Substitutions in a minibinder against an ArsR/SmtB family regulator

The starting design is a helical minibinder of 72 residues: SNLEGMSKEEVVEYIKSLMSEYVLENGNEELAAAFEKAVDDDVEKNKDKDLSRHQIALQVIAIGMEILKANQ

Its target is a metalloregulator ArsR/SmtB family transcription factor from Actinomycetota: MTDSCELLCIDMEKAEGLRRARLEQPAAESVAALAAALGDPTRIALARALADGGELCVCDLSWIVERSEKLVSHHLRKMRTAGVARSRRDGKMVMYEITPAGRALLGVLVPAGEVHA

Predicted complex (target, then binder):
Amino acid sequence: MTDSCELLCIDMEKAEGLRRARLEQPAAESVAALAAALGDPTRIALARALADGGELCVCDLSWIVERSEKLVSHHLRKMRTAGVARSRRDGKMVMYEITPAGRALLGVLVPAGEVHA
Amino acid sequence: SNLEGMSKEEVVEYIKSLMSEYVLENGNEELAAAFEKAVDDDVEKNKDKDLSRHQIALQVIAIGMEILKANQ
Repeated sequence: MTDSCELLCIDMEKAEGLRRARLEQPAAESVAALAAALGDPTRIALARALADGGELCVCDLSWIVERSEKLVSHHLRKMRTAGVARSRRDGKMVMYEITPAGRALLGVLVPAGEVHA
Repeated sequence: SNLEGMSKEEVVEYIKSLMSEYVLENGNEELAAAFEKAVDDDVEKNKDKDLSRHQIALQVIAIGMEILKANQ
């Protein structure tokens, strides 16, 4: 003898409380896009390097994360498009830095004091 | 996480400060002021809810991103 239940065991009070506390769809889409920019181990390492070191060029970042400049440049452009990083030209070099939104996202995603490779 | 050593009020102020700077840089002072008011209103609206520190931080980030998106 078994109970047949498709949606009959929902805890309505708990479920309603969680529904009211959820991110609304437009906000969730915005945060998801930002989070996707850091959904890669290399991009997390790049973001930490920028947060701790300030403005850095592609060659500095390539050395720090031990990846080719081509790959690092690709990741930095994705981070820039998403709003996690920004760039400025300094003569012939392009300098990158983390944005305040990028710092905010790192604060959510990465535990304090974890800066190792 | 970076947030676990903070009170919920400290989380709001920390993330609000970062996102206010971001909104100012990518918008203007009027949008940054609107962002801060929207955060304060959201905090008041949700004061009786048991939101985690991470949920609070995500709400504040989302408010900032939406204000910039709506004004592009």

The binder's first helix lies across target P100, A101 and A104, and its third runs past target L23, A27 and S30. Its N-terminal loop reaches target V108, while a later loop meets target A21. All structures and effects on binding here are computed predictions, not measurements.

Each step is compared with the parent, the best design so far, which only an improvement replaces. Residues belong to the binder unless marked as the target's.

Problem: Does L3I compromise recognition of the target?

Solution: No, predicted recognition is about the same, and the parent stays. Leucine and isoleucine both rest against target V108, so this loop position appears to accept either hydrophobic shape.

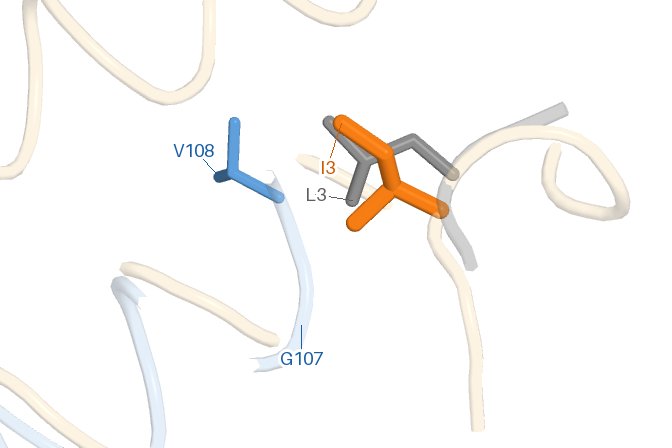
L3I beside target G107 and V108, with the old side chain gray, the new one orange and target residues blue. Each close-up shows one of several predicted models, with close polar atoms joined by dashes; the text follows the consensus of the predictions, so the two can differ.

Problem: Is L58S likely to strengthen binding?

Solution: No, it is predicted to weaken it greatly. L58, in the third helix, only grazes target L23, V31 and V108, yet with serine the binder has no reliable placement. A small polar group may leave a gap in these hydrophobic surroundings.

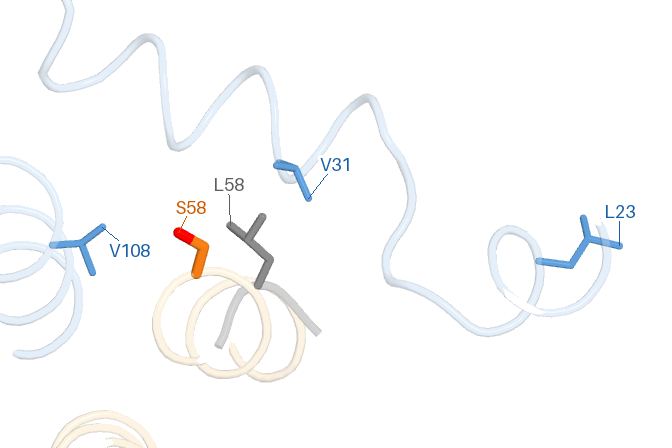
L58S with target L23, V31 and V108.

Problem: If the Y22M variant were made, would it lose grip on the target?

Solution: No, its modelled grip stays about the same, and Y22 remains. Methionine keeps this first-helix position against target T99, P100 and A101 but gives up the hydrogen bond to the backbone of target G83. Elsewhere, I61 gains target L105, while L18 loses target R103, E66 loses target P26, and H54 loses its hydrogen bond to target V108. Packing seems to matter more here than the tyrosine hydroxyl.

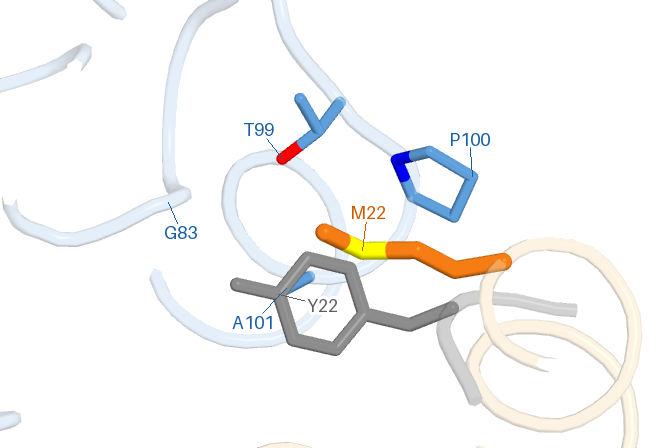
Y22M with target G83, T99, P100 and A101.

Problem: Does I15L/L51W/L58D compromise recognition of the target?

Solution: Yes, predicted recognition suffers badly. In the parent, first-helix I15 touches target A104 and loop residue L51 touches target A21; the variant cannot be placed with confidence. A charge at 58 near hydrophobic target residues is a plausible cause, but the substitutions cannot be judged separately.

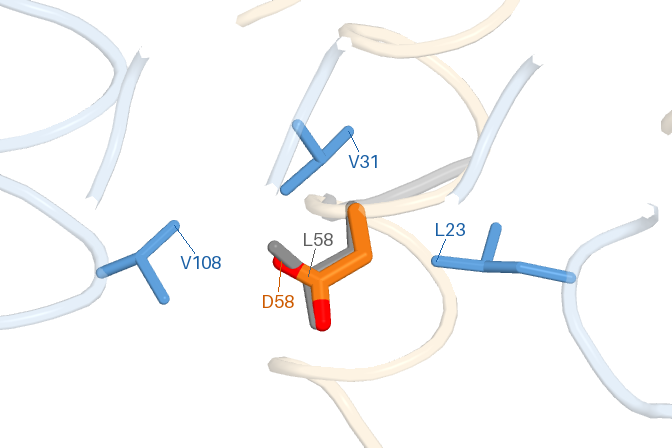
L58D overlaid on the parent's pose, with target L23, V31 and V108.

Problem: Is L58E likely to strengthen binding?

Solution: No, binding is expected to be far weaker. Leucine's light contacts give way to an uncertain complex. Serine and glutamate both fare poorly on their own, suggesting that position 58 needs hydrophobic bulk, perhaps partly for the binder's own fold.

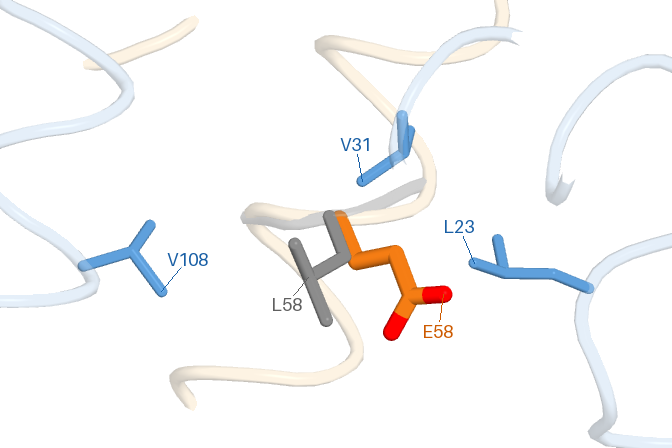
L58E overlaid on the parent's pose, with target L23, V31 and V108.

Problem: If the L3N variant were made, would it lose grip?

Solution: Yes, its computed grip loosens sharply, and no dependable pose emerges. Asparagine is close to leucine in size but polar. Since isoleucine is tolerated, target V108 probably prefers a nonpolar neighbour here.

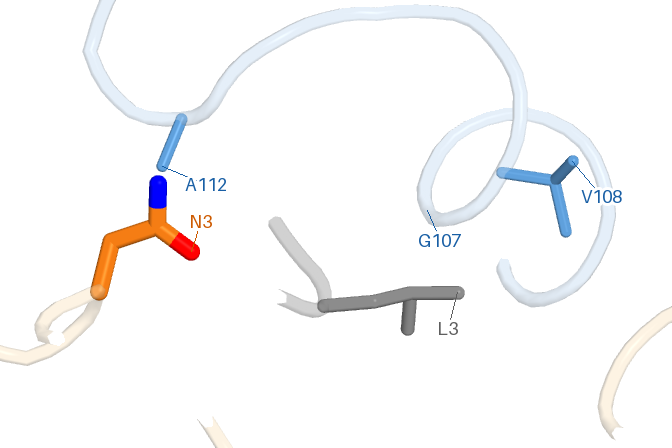
L3N overlaid on the parent's pose, with target G107, V108 and A112.

Problem: Does E21F compromise recognition?

Solution: Yes, severely, according to the prediction. E21 leans from the first helix onto target P100, and with phenylalanine the docking becomes uncertain. Aromatic rings often pack well on proline, so that contact alone does not explain the loss.

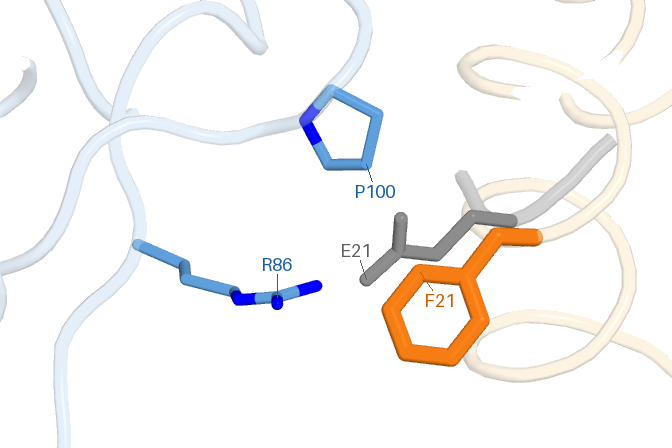
E21F with target R86 and P100.

Problem: Is H54L likely to strengthen binding?

Solution: No, predicted binding weakens. H54, in the third helix, touches target V108 and hydrogen-bonds to its backbone. A leucine side chain cannot make that bond, which may help explain why the variant has no clear placement.

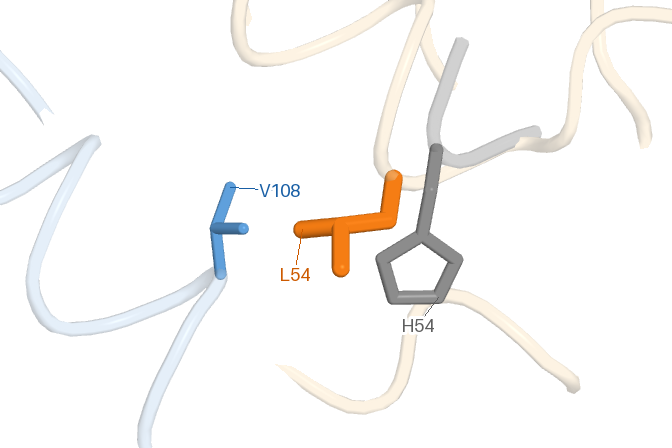
H54L beside target V108.

Problem: Would an E25K variant lose grip on the target?

Solution: Yes, its modelled grip is much looser. E25, in the first helix, forms a salt bridge with target R86 and rests on target P100. Lysine would face the arginine with a like charge, a likely reason that no convincing complex appears.

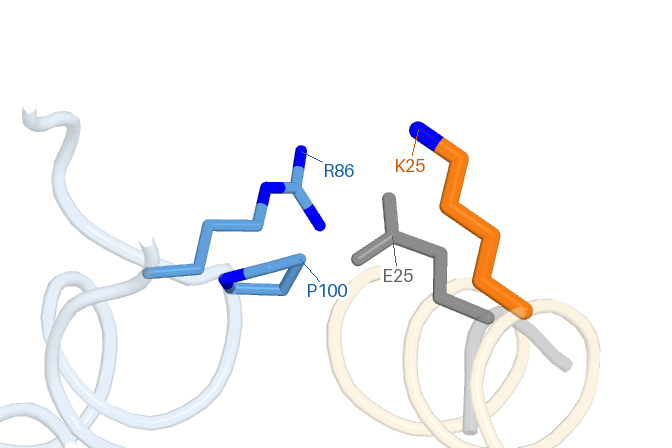
E25K with target R86 and P100.

Problem: Does K49I compromise recognition of the target?

Solution: No, predicted recognition improves, and K49I joins the parent. The loop lysine only brushes target A21, whereas isoleucine settles against target G17. Glycine leaves the surface of the target helix open, which may suit a branched hydrophobic side chain.

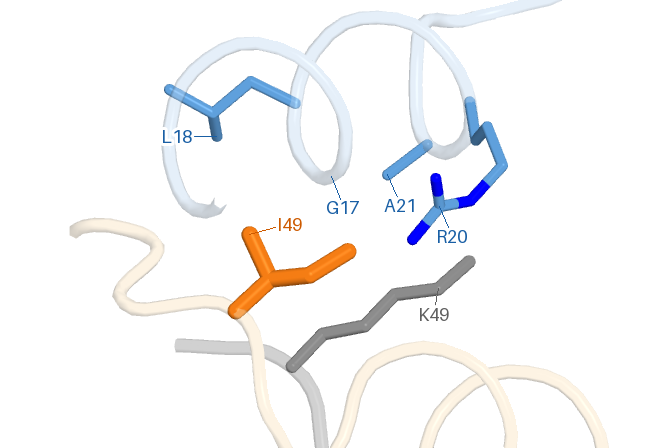
K49I with target G17, L18, R20 and A21.

Problem: Is E25Q likely to strengthen binding?

Solution: No, it is expected to weaken it. Glutamine still touches target P100, but the salt bridge to target R86 becomes a hydrogen bond, and binder L18 leaves target P100. New contacts from N46, Q59 and A62 to target A21, L23 and V31, respectively, apparently fail to compensate in this parent.

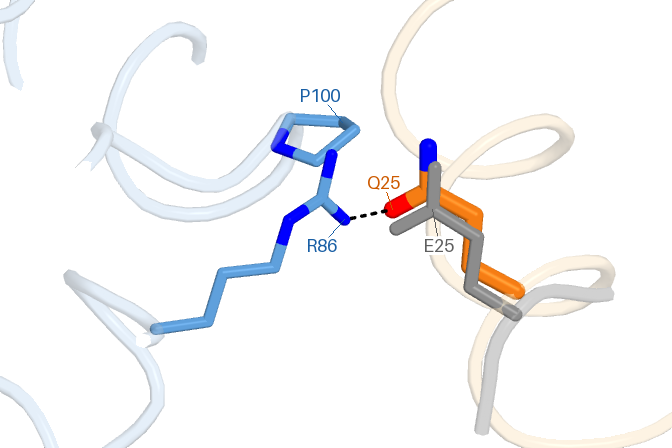
E25Q with target R86 and P100.

Problem: If the E21K variant were made, would it lose grip?

Solution: Yes, its predicted grip loosens. Glutamate lies against target P100, while lysine leaves the pose in doubt. With phenylalanine also unfavorable, the negative charge may matter, although E21 shows no salt bridge to the target.

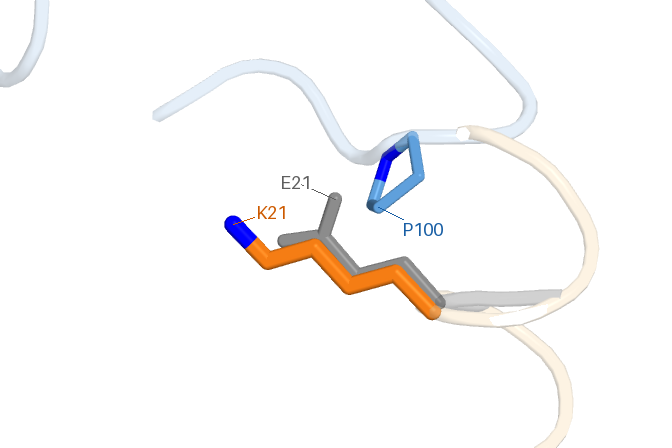
E21K beside target P100.

Problem: Does K69Y compromise recognition?

Solution: Yes, computed recognition falls steeply. K69, in the third helix, hardly reaches target S30, yet the tyrosine variant has no trustworthy placement. So faint a contact does not account for the result.

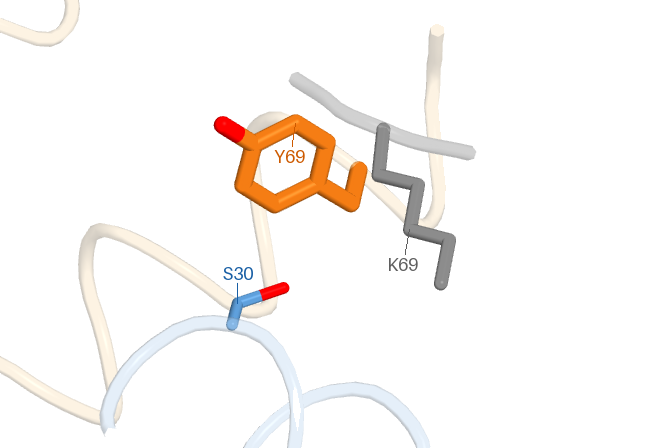
K69Y beside target S30.

Problem: Is Q59K likely to strengthen binding?

Solution: Yes, stronger binding is predicted, and Q59K is carried forward. In the current parent, this third-helix glutamine hydrogen-bonds to the backbone of target A21. Lysine keeps that bond and also lies against target L23, plausibly because it combines a donor tip with a long hydrocarbon stem. Elsewhere, N46 gains target A21, I61 and A62 gain target V31, and N2 loses target A112.

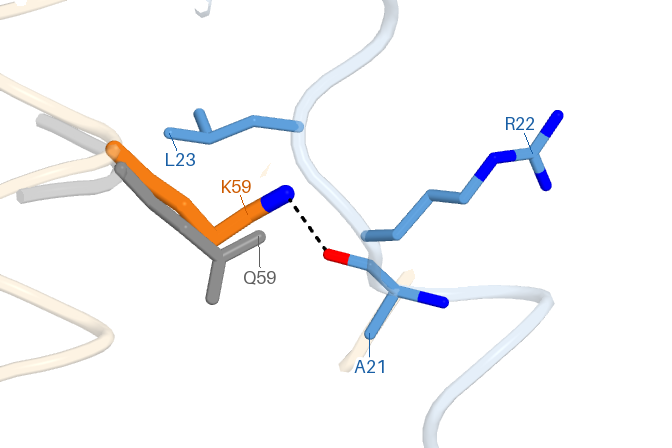
Q59K with target A21, R22 and L23.

Problem: If E25Q were made in this new parent, would it lose grip?

Solution: No, its expected grip stays about the same, and E25 is retained. Glutamine keeps contact with target P100 but loses the salt bridge to target R86, and E66 loses its hydrogen bond to target S30. The same substitution hurts before Q59K, so its cost seems to depend on the rest of the interface.

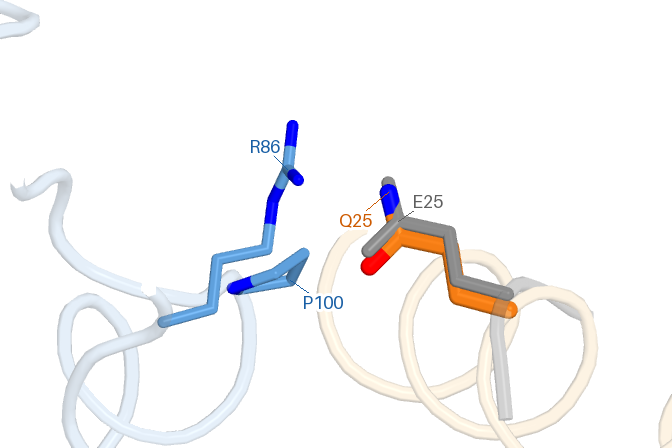
E25Q with target R86 and P100.

Problem: Does N2Y/L3I/Q55L compromise recognition of the target?

Solution: No, modelled recognition improves, and all three substitutions enter the parent. Neither N2 nor Q55 has a lasting target contact beforehand. Y2 now rests on target G107 and makes backbone-to-backbone hydrogen bonds with target G107 and V110. I3 stays against target V108 and adds its own backbone bond to target G107. In the third helix, L55 meets target L23, a natural hydrophobic pairing.

The neighbours adjust too. S1 takes over the packing and backbone hydrogen bond that H54 had with target V108, and L58 shifts from target V108 to target L23. L3I alone is neutral in the starting design, but no single substitution can be credited here.

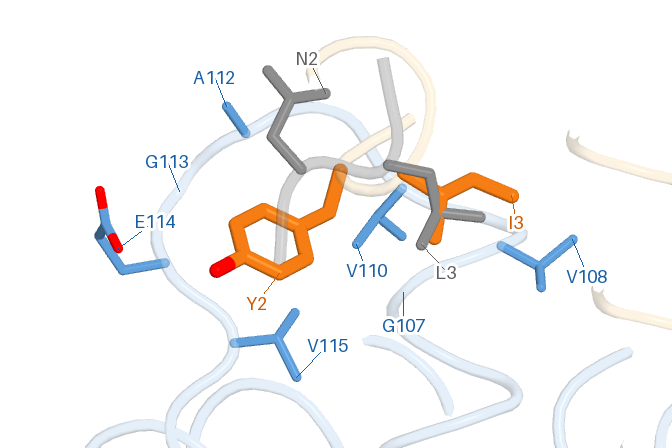
N2Y/L3I with target G107, V108, V110 and A112 through V115.

Problem: Is A57K likely to strengthen binding?

Solution: No, far weaker binding is predicted. A57, in the third helix, just skims target V108, and with lysine no reliable pose is found. There may be too little room for a long, charged side chain.

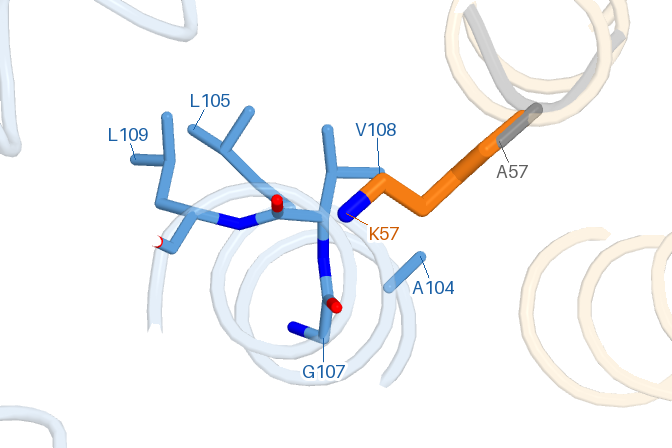
A57K overlaid on the parent's pose, with target A104, L105, G107, V108 and L109.

Problem: If the Y2D/E21D/I49G variant were made, would it lose grip?

Solution: Yes, its computed grip loosens greatly, and its placement is uncertain. The substitutions remove the tyrosine at target G107, shorten the side chain at target P100, and strip away the isoleucine now covering target G17 and A21. Lost packing at any of these sites could contribute.

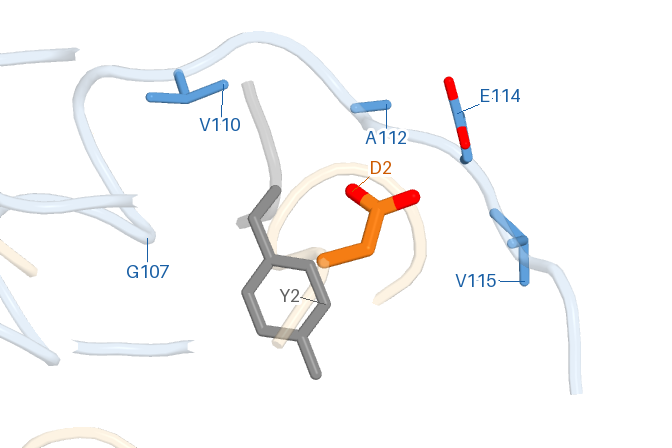
Y2D with target G107, V110, A112, E114 and V115.

Problem: Does N46G compromise recognition?

Solution: Yes, predicted recognition is far poorer. N46 reaches from the second helix to target A21, while the glycine variant gives no convincing complex. Glycine removes the contacting side chain and may also destabilize the helix.

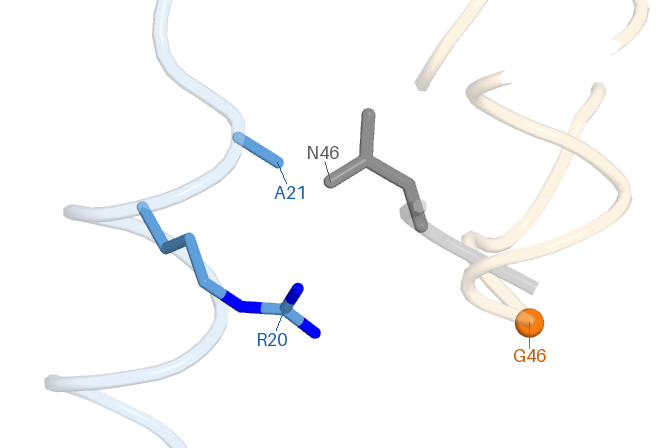
N46G overlaid on the parent's pose, with target R20 and A21.

The best design overall carries N2Y/L3I/K49I/Q55L/Q59K, has a confidently modelled interface and is predicted to bind far better than the start: SYIEGMSKEEVVEYIKSLMSEYVLENGNEELAAAFEKAVDDDVEKNKDIDLSRHLIALKVIAIGMEILKANQ

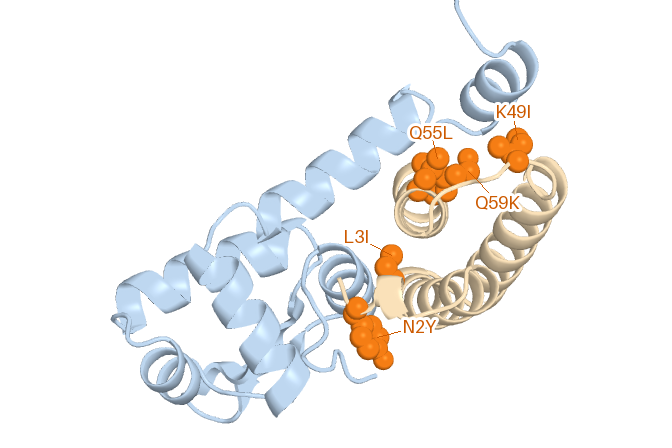
The final complex, with the target pale blue, the binder pale orange and side chains that differ from the start as orange spheres.

What, then, does this target want? The predictions favor hydrophobic packing supported by hydrogen bonds to its backbone. Around target G17, A21 and L23, they favor isoleucine at 49, leucine at 58 and lysine at 59, alongside N46, L51 and L55. At target G107 to V110, they favor an N-terminus that bonds along the backbone, with a hydrophobic residue at 3; Y2, I3 and L55 are supported as a group.

The first helix covers target P100 to A104 with I15, L18, M19 and Y22, where methionine also serves. Glutamate is favored at 21, and at 25 opposite target R86, though glutamine is tolerated at 25 after Q59K. I61, A62, M65 and E66 extend the third helix's contact over target A104, A27, L34 and P26.

The predictions argue against polar replacements at 3 and 58, lysine at 21, 25 or 57, phenylalanine at 21, leucine at 54, tyrosine at 69 and glycine at 46. Even a residue that scarcely meets the target may be costly to change.